The target is a DUF3291 domain-containing protein from Gammaproteobacteria.

Target sequence: MHYHLAQLNVAQLLQPIDHPDTREFKDNLSRINALAETSEGFIWRLKDAEEAAQPPVFPEEPTIISTLSVWTSPELLKNYVYKTEHGTFFKRRKAWFAPQTVANYVLWWIPVGHHPTNAKARERLLHLRQHGETEFAFSFRQIIYPQE

Starting minibinder, the first template: SEEEEYKESMRFLNSLKAKFGLTDEDFEVFSAWYLAVVGDDKEAAKIFKSNYKDRVLKIMSKYGLFQYFLF

In silico complex, binder last:
Amino acid sequence: MHYHLAQLNVAQLLQPIDHPDTREFKDNLSRINALAETSEGFIWRLKDAEEAAQPPVFPEEPTIISTLSVWTSPELLKNYVYKTEHGTFFKRRKAWFAPQTVANYVLWWIPVGHHPTNAKARERLLHLRQHGETEFAFSFRQIIYPQE
Amino acid sequence: SEEEEYKESMRFLNSLKAKFGLTDEDFEVFSAWYLAVVGDDKEAAKIFKSNYKDRVLKIMSKYGLFQYFLF
Repeated sequence: MHYHLAQLNVAQLLQPIDHPDTREFKDNLSRINALAETSEGFIWRLKDAEEAAQPPVFPEEPTIISTLSVWTSPELLKNYVYKTEHGTFFKRRKAWFAPQTVANYVLWWIPVGHHPTNAKARERLLHLRQHGETEFAFSFRQIIYPQE
Repeated sequence: SEEEEYKESMRFLNSLKAKFGLTDEDFEVFSAWYLAVVGDDKEAAKIFKSNYKDRVLKIMSKYGLFQYFLF
């Protein structure tokens, strides 16, 4: 296998990250990240010092938060979303996030051993929003596999 | 309460059905998964079947529902 699947998700918080109403989300975020990290197919996610060392995906919008991760396949990422523990986290989604009007996640293929940056992920998301699914940026609505 | 959680779940599920135009069959399968898994509802768990996984994942792809669960 020569490629892994990169994934960026963004969400618009209803309140700033330090607001009391956002505390439930923050308190659960560690748990959901740990669930992802123990899931089959998980490779890597942006966190800690590596995350702090680069601008956020949308620095102009401090209430937009993001997750950036790498998985072995689209099928295994779908399996993670299917998990009971993941589902129970998201039943409270409306309490934390504004409704979405544009694509809020993007997928693309990245060479094995590589990790994406926020800047590259932003480029992929904006491309998906502007052009729909292409070999550069896609979603689960239409997965475009790399040529081998 | 248990009743309020069920009502909230059904409001969310019905809004998805309306917004994305899920067929009755697709809605039945997806809502059974959501209520059994997210809602921990024992009656929904009785109708949730082992072969629903592939159907739920196909429904989420078909209607673009991953955007509500991926994060």

All structures and effects on binding described here are computed predictions, not measurements.

Is the F66D+L70F design predicted to bind better than the template? Binder Phe66, in helix 4, rests against target Lys78, Val81, Tyr105 and Phe140. Leu70, in the binder's tail, touches target Gln7, Leu77 and Tyr105 and forms a backbone hydrogen bond to Asn9.

Result: No, predicted worse, with no reliable bound arrangement. Putting a charge into a largely hydrophobic patch is probably costly, but either mutation could be responsible.

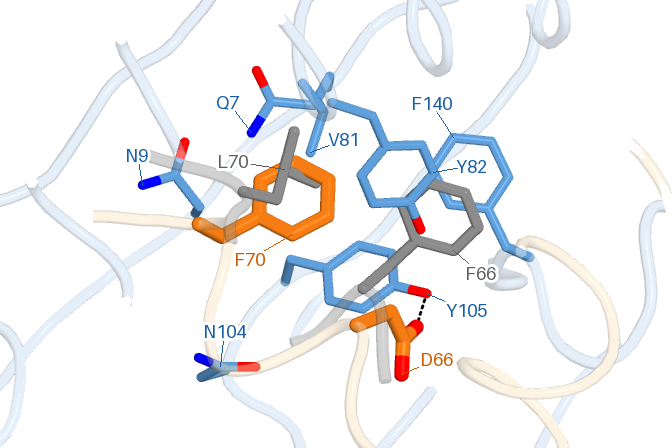
F66D+L70F, with old side chains gray, new ones orange and target residues blue, including Asn9, Val81, Tyr105 and Phe140. Each close-up shows one of several predicted models, with close polar atoms joined by dashes; a bond that most other predictions lack is treated as absent in the text.

Binder Phe69, in helix 4, makes a backbone hydrogen bond to target His86. How would you characterise the effect of F69S?

Result: Unfavourable: predicted binding suffers, and the binder's placement is uncertain. Serine could make the same backbone bond, so the ring itself probably matters.

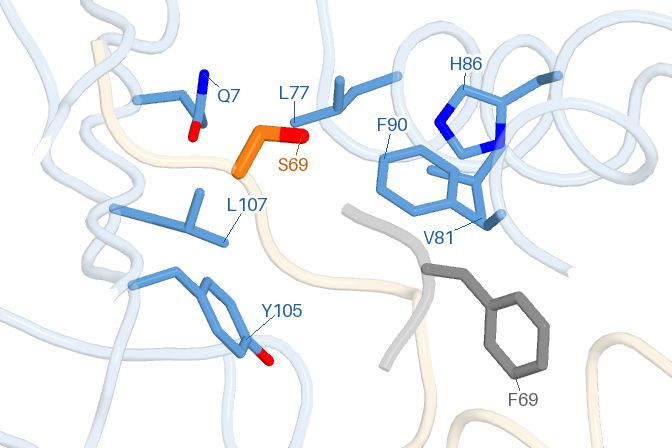
F69S laid onto the template's pose, near target Val81, His86, Phe90 and Tyr105.

In binder helix 2, Trp33 lies against target Tyr82, and Val38 against target Gly87 and Lys91. If W33D+V38T were built, would it beat the template?

Result: Probably not; it is predicted to fall short. No dependable pose emerges. Both mutations make nonpolar contact points more polar, which may weaken packing.

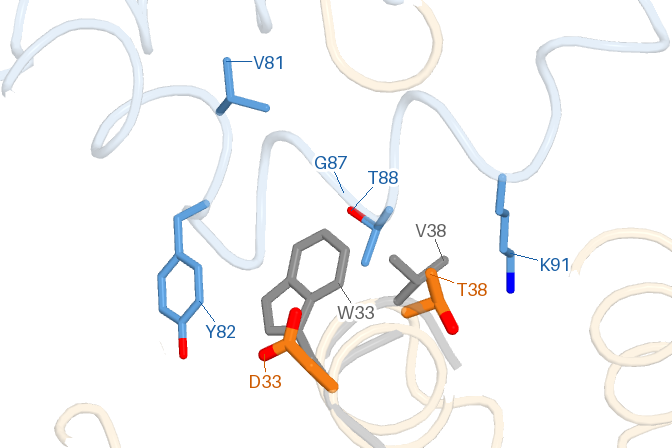
W33D+V38T laid onto the template's pose, with target Tyr82, Gly87 and Lys91.

Binder Leu57, in helix 3, nestles against target Lys78 and Tyr82. Is the binder worse after L57Y?

Result: Yes, it is predicted to bind far worse, and its contacts cannot be assigned with confidence. Tyrosine may be too bulky for the space that leucine fills.

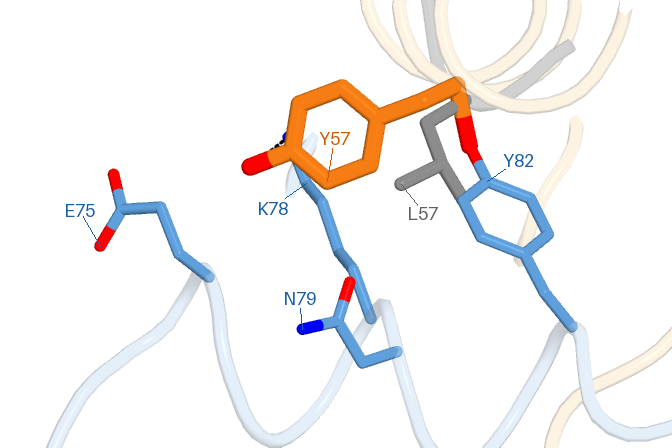
L57Y beside target Glu75, Lys78, Asn79 and Tyr82.

Binder Lys49 sits in a loop and has no lasting contact with the target. Suppose K49D were present. Would the binder become poorer?

Result: No, it is predicted to be far better, and this design becomes the template. Asp49 makes no stable contact either, but binder Trp33, Val37 and Phe69 now meet target Phe90. Binder Val38 leaves target Gly87, Leu70 leaves target Gln7, and Phe69 loses its bond to target His86. Aspartate may reshape the loop or suit the site's positive charge; either effect would be indirect.

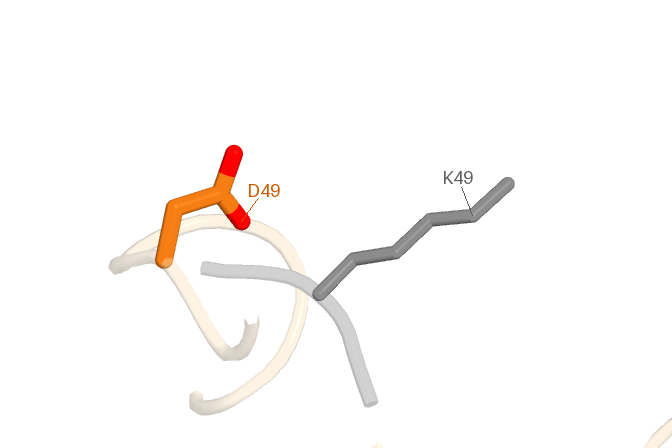
K49D, with the old binder laid onto the new pose and no target residue close enough to draw.

In binder helix 3, Asp54 has no regular target partner, while Leu57 touches target Lys78 and Tyr82. Is D54E+L57I enhancing, neutral or detrimental for affinity?

Result: Strongly detrimental, by prediction. Glu54 gains no partner, and Ile57 keeps target Lys78 but loses Tyr82. Together with L57Y, this suggests that leucine's shape matters, although D54E may contribute.

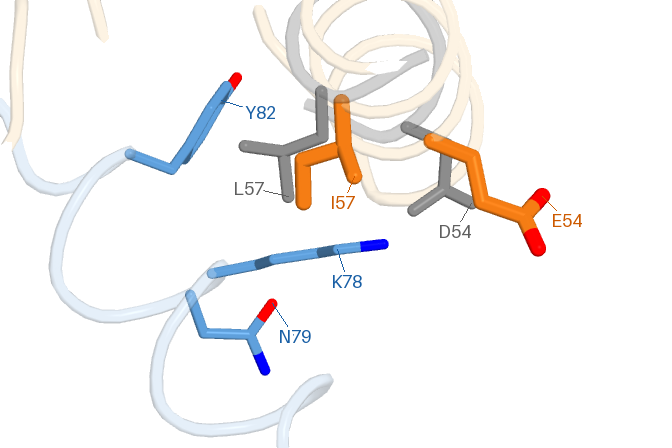
D54E+L57I with target Lys78, Asn79 and Tyr82.

Binder Tyr52, in helix 3, only grazes target Tyr82. Is the Y52M design predicted to be the better binder?

Result: No, predicted worse. Met52 has no persistent contact, and binder Trp33 and Phe71 both lose target Phe90. The tyrosine may help position other interface residues.

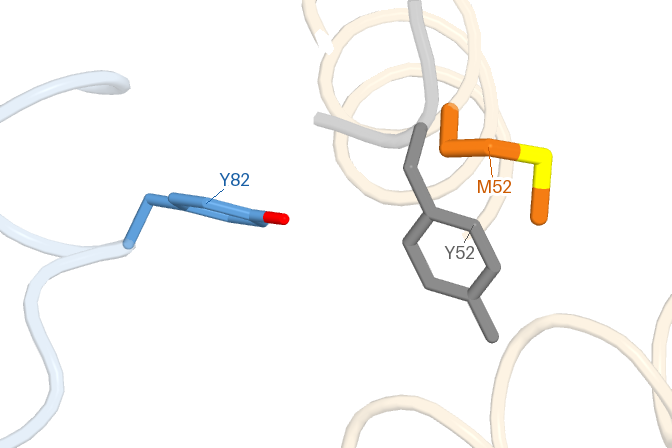
Y52M beside target Tyr82.

Binder Glu8, in helix 1, forms a salt bridge with target Lys94. Binder Gln67, in helix 4, makes backbone hydrogen bonds to target Gln100 and Asn104 and leans on Tyr105. What does E8W+Q67T do to binding?

Result: Unfavourable: predicted binding suffers greatly, leaving no trustworthy pose. Tryptophan cannot keep the salt bridge, and β-branched threonine may strain the helix, but their effects cannot be separated.

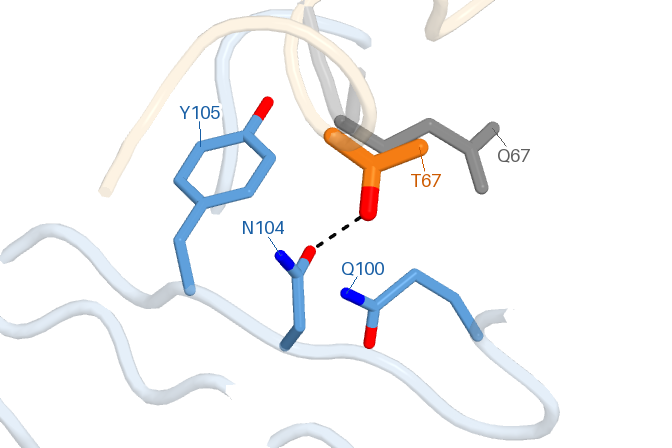
Q67T with target Gln100, Asn104 and Tyr105.

Binder Gln67 has those same partners in the template, while Leu70 now touches target Asn9, Val81 and Tyr105. Assuming Q67K+L70F were built, would it outdo the template?

Result: Probably not; it is expected to fall far short, and its bound position is unresolved. Phenylalanine may crowd the tail, and lysine adds charge of the same sign as the site. Neither mutation is tested alone.

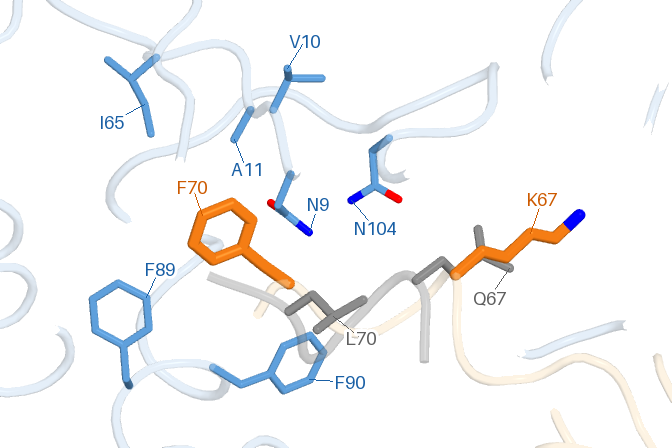
Q67K+L70F with target residues including Asn9, Phe89, Phe90 and Asn104.

Binder Phe27, in helix 2, does not consistently touch the target. Is the binder worse after F27Y?

Result: No, it is predicted to bind about the same, and the template stays. Tyr27 also lacks a target partner, so the added hydroxyl probably has little to influence.

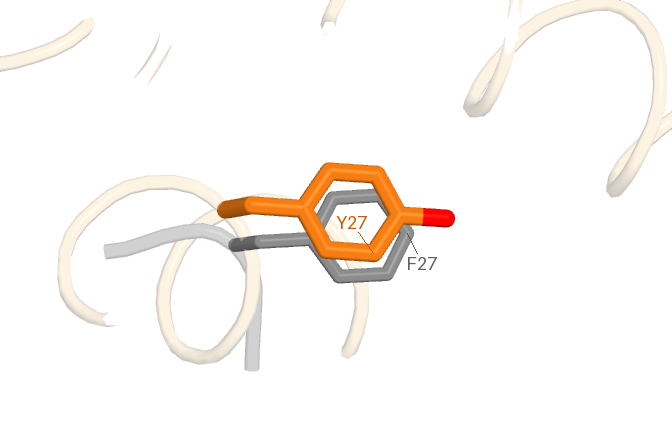
F27Y, with no target residue near enough to show.

Binder Tyr34, in helix 2, hydrogen-bonds to target Arg93. Would Y34Q make a poorer binder?

Result: Yes, a far poorer one in the prediction. Gln34 lies against target Phe90 instead, as do binder Phe12 and Leu13, and binder Phe69 regains its bond to target His86. However, binder Trp33 loses target Phe90 and a hydrogen bond to the target's Tyr82 backbone, while binder Val37 loses target Thr84. Tyrosine may hold helix 2 in a position whose loss the new contacts cannot offset.

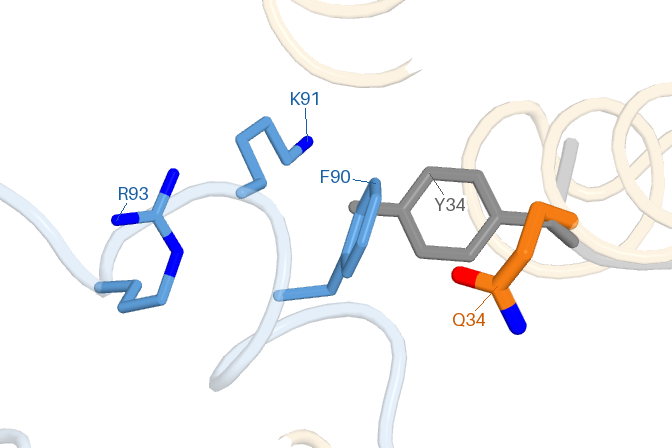
Y34Q with target Phe90, Lys91 and Arg93.

Binder Phe48, in a loop, brushes target Tyr82, while binder Lys62, in helix 3, has no stable target contact. How would you classify F48L+K62D: enhancing, neutral or detrimental?

Result: Enhancing, as modelled, and both mutations join the template. Leu48 still only brushes target Tyr82, Asp62 finds no partner, and binder Leu70 loses target Asn9. These contacts do not explain the gain. Another lysine-to-aspartate change fits the idea of long-range attraction, but F48L could also be responsible.

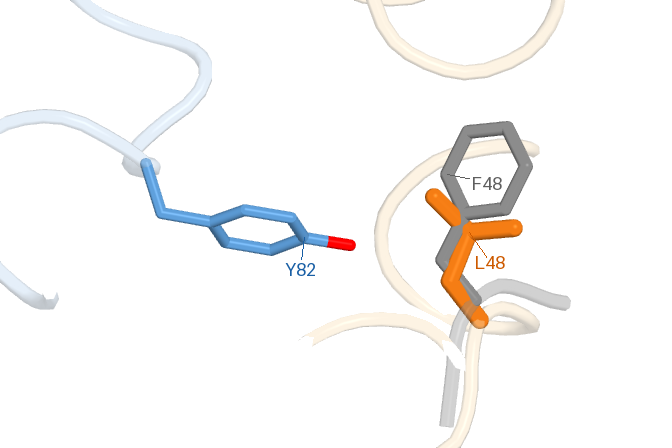
F48L beside target Tyr82.

Binder Leu57 still rests on target Lys78 and Tyr82, and binder Gln67 retains its backbone bond to target Asn104. Is L57Y+Q67S predicted to bind better?

Result: No, predicted far worse, without a credible pose. L57Y alone is similarly damaging, so crowding by tyrosine could be enough; the part played by Q67S is unknown.

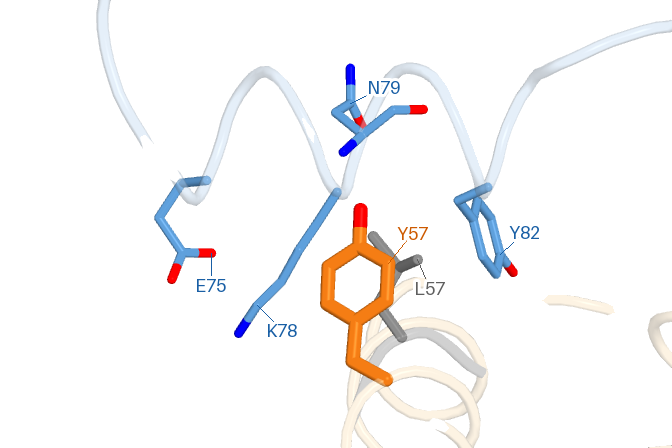
L57Y with target Glu75, Lys78, Asn79 and Tyr82.

Binder Phe20, in helix 1, makes no sustained target contact. How would you describe the effect of F20H?

Result: Unfavourable: computed binding suffers. His20 has no target partner either, yet binder Trp33 and Val37 lose target Phe90, and Trp33 loses its bond to the target's Tyr82 backbone. The more polar ring may disturb the binder's internal packing.

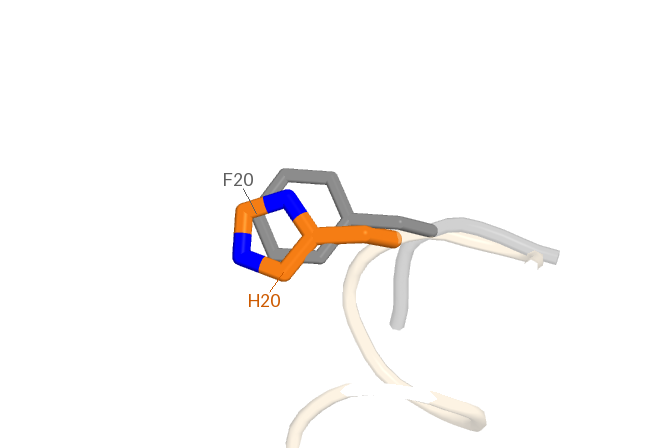
F20H, with no target residue within drawing range.

Binder Gly39, in helix 2, has no regular partner on the target. If G39N were built, would it beat the template?

Result: Most likely, yes: predicted binding improves, and this design becomes the template. Asn39 makes no lasting contact itself. Binder Ile47 gains a backbone hydrogen bond to target Tyr82, binder Leu70 recovers target Asn9, and binder Ala45 leaves target Thr84. Replacing flexible glycine may settle the following loop.

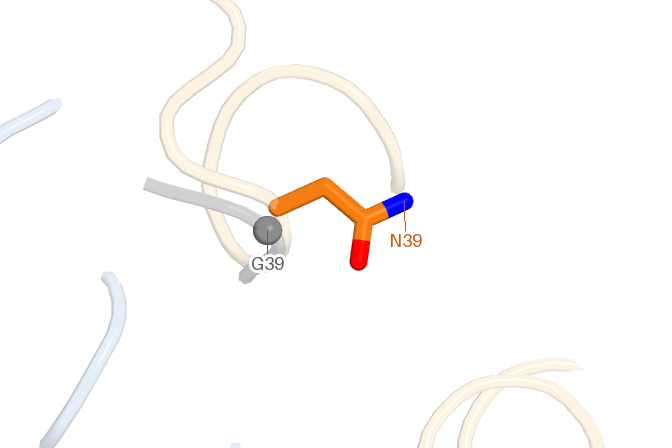
G39N, with no target residue close enough to appear.

Binder Phe66 sits against target Lys78, Val81, Tyr105 and Phe140. Is the binder worse than the template after F66M?

Result: Yes, it is predicted to bind worse. Met66 keeps the same partners, while binder Lys53 gains target Asn79 and binder Ile47 loses its bond to target Tyr82. A rigid ring probably fills this patch better than flexible methionine, which also fits the outcome of the design containing F66D.

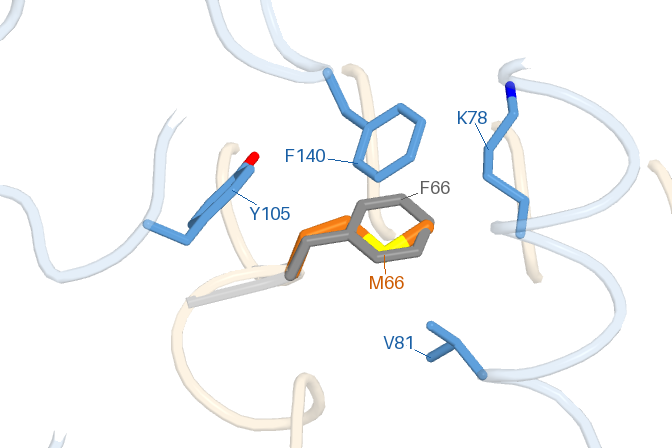
F66M with target Lys78, Val81, Tyr105 and Phe140.

The best design overall carries G39N+F48L+K49D+K62D. It is predicted to bind far better than the start, with a confidently modelled interface.

Final sequence: SEEEEYKESMRFLNSLKAKFGLTDEDFEVFSAWYLAVVNDDKEAAKILDSNYKDRVLKIMSDYGLFQYFLF

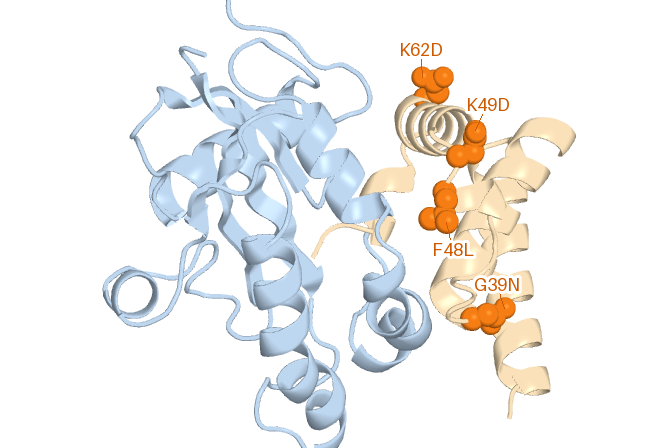
The whole final complex, with the target pale blue, the binder pale orange and side chains that differ from the start as orange spheres.

The predictions favour a binder that covers the target's aromatic residues with closely fitting hydrophobic side chains. Binder Trp33 spans target Tyr82 and Phe90. Binder Lys53, Val56 and Leu57 add cover on Tyr82, and binder Val37, Val38, Phe69 and Phe71 on Phe90. Binder Phe66 and Leu70 occupy the patch around target Val81 and Tyr105. Polar links complete the interface: binder Glu5, Ser61 and Gln67 pair with target Lys91, Lys78 and Asn104, respectively.

Single mutations support keeping leucine at binder position 57, phenylalanine at 20, 66 and 69, and tyrosine at 34 and 52. Support for binder Trp33, Val38, Gln67 and Leu70 is less direct, since they change only alongside other residues. Away from direct contact, the predictions favour Asp49 and Asn39, and Leu48 with Asp62 as a pair, perhaps through loop shape and attraction to the target's basic site. They argue against extra bulk at binder position 57, small polar residues in the hydrophobic face, and replacing an aromatic residue merely because it scarcely touches the target.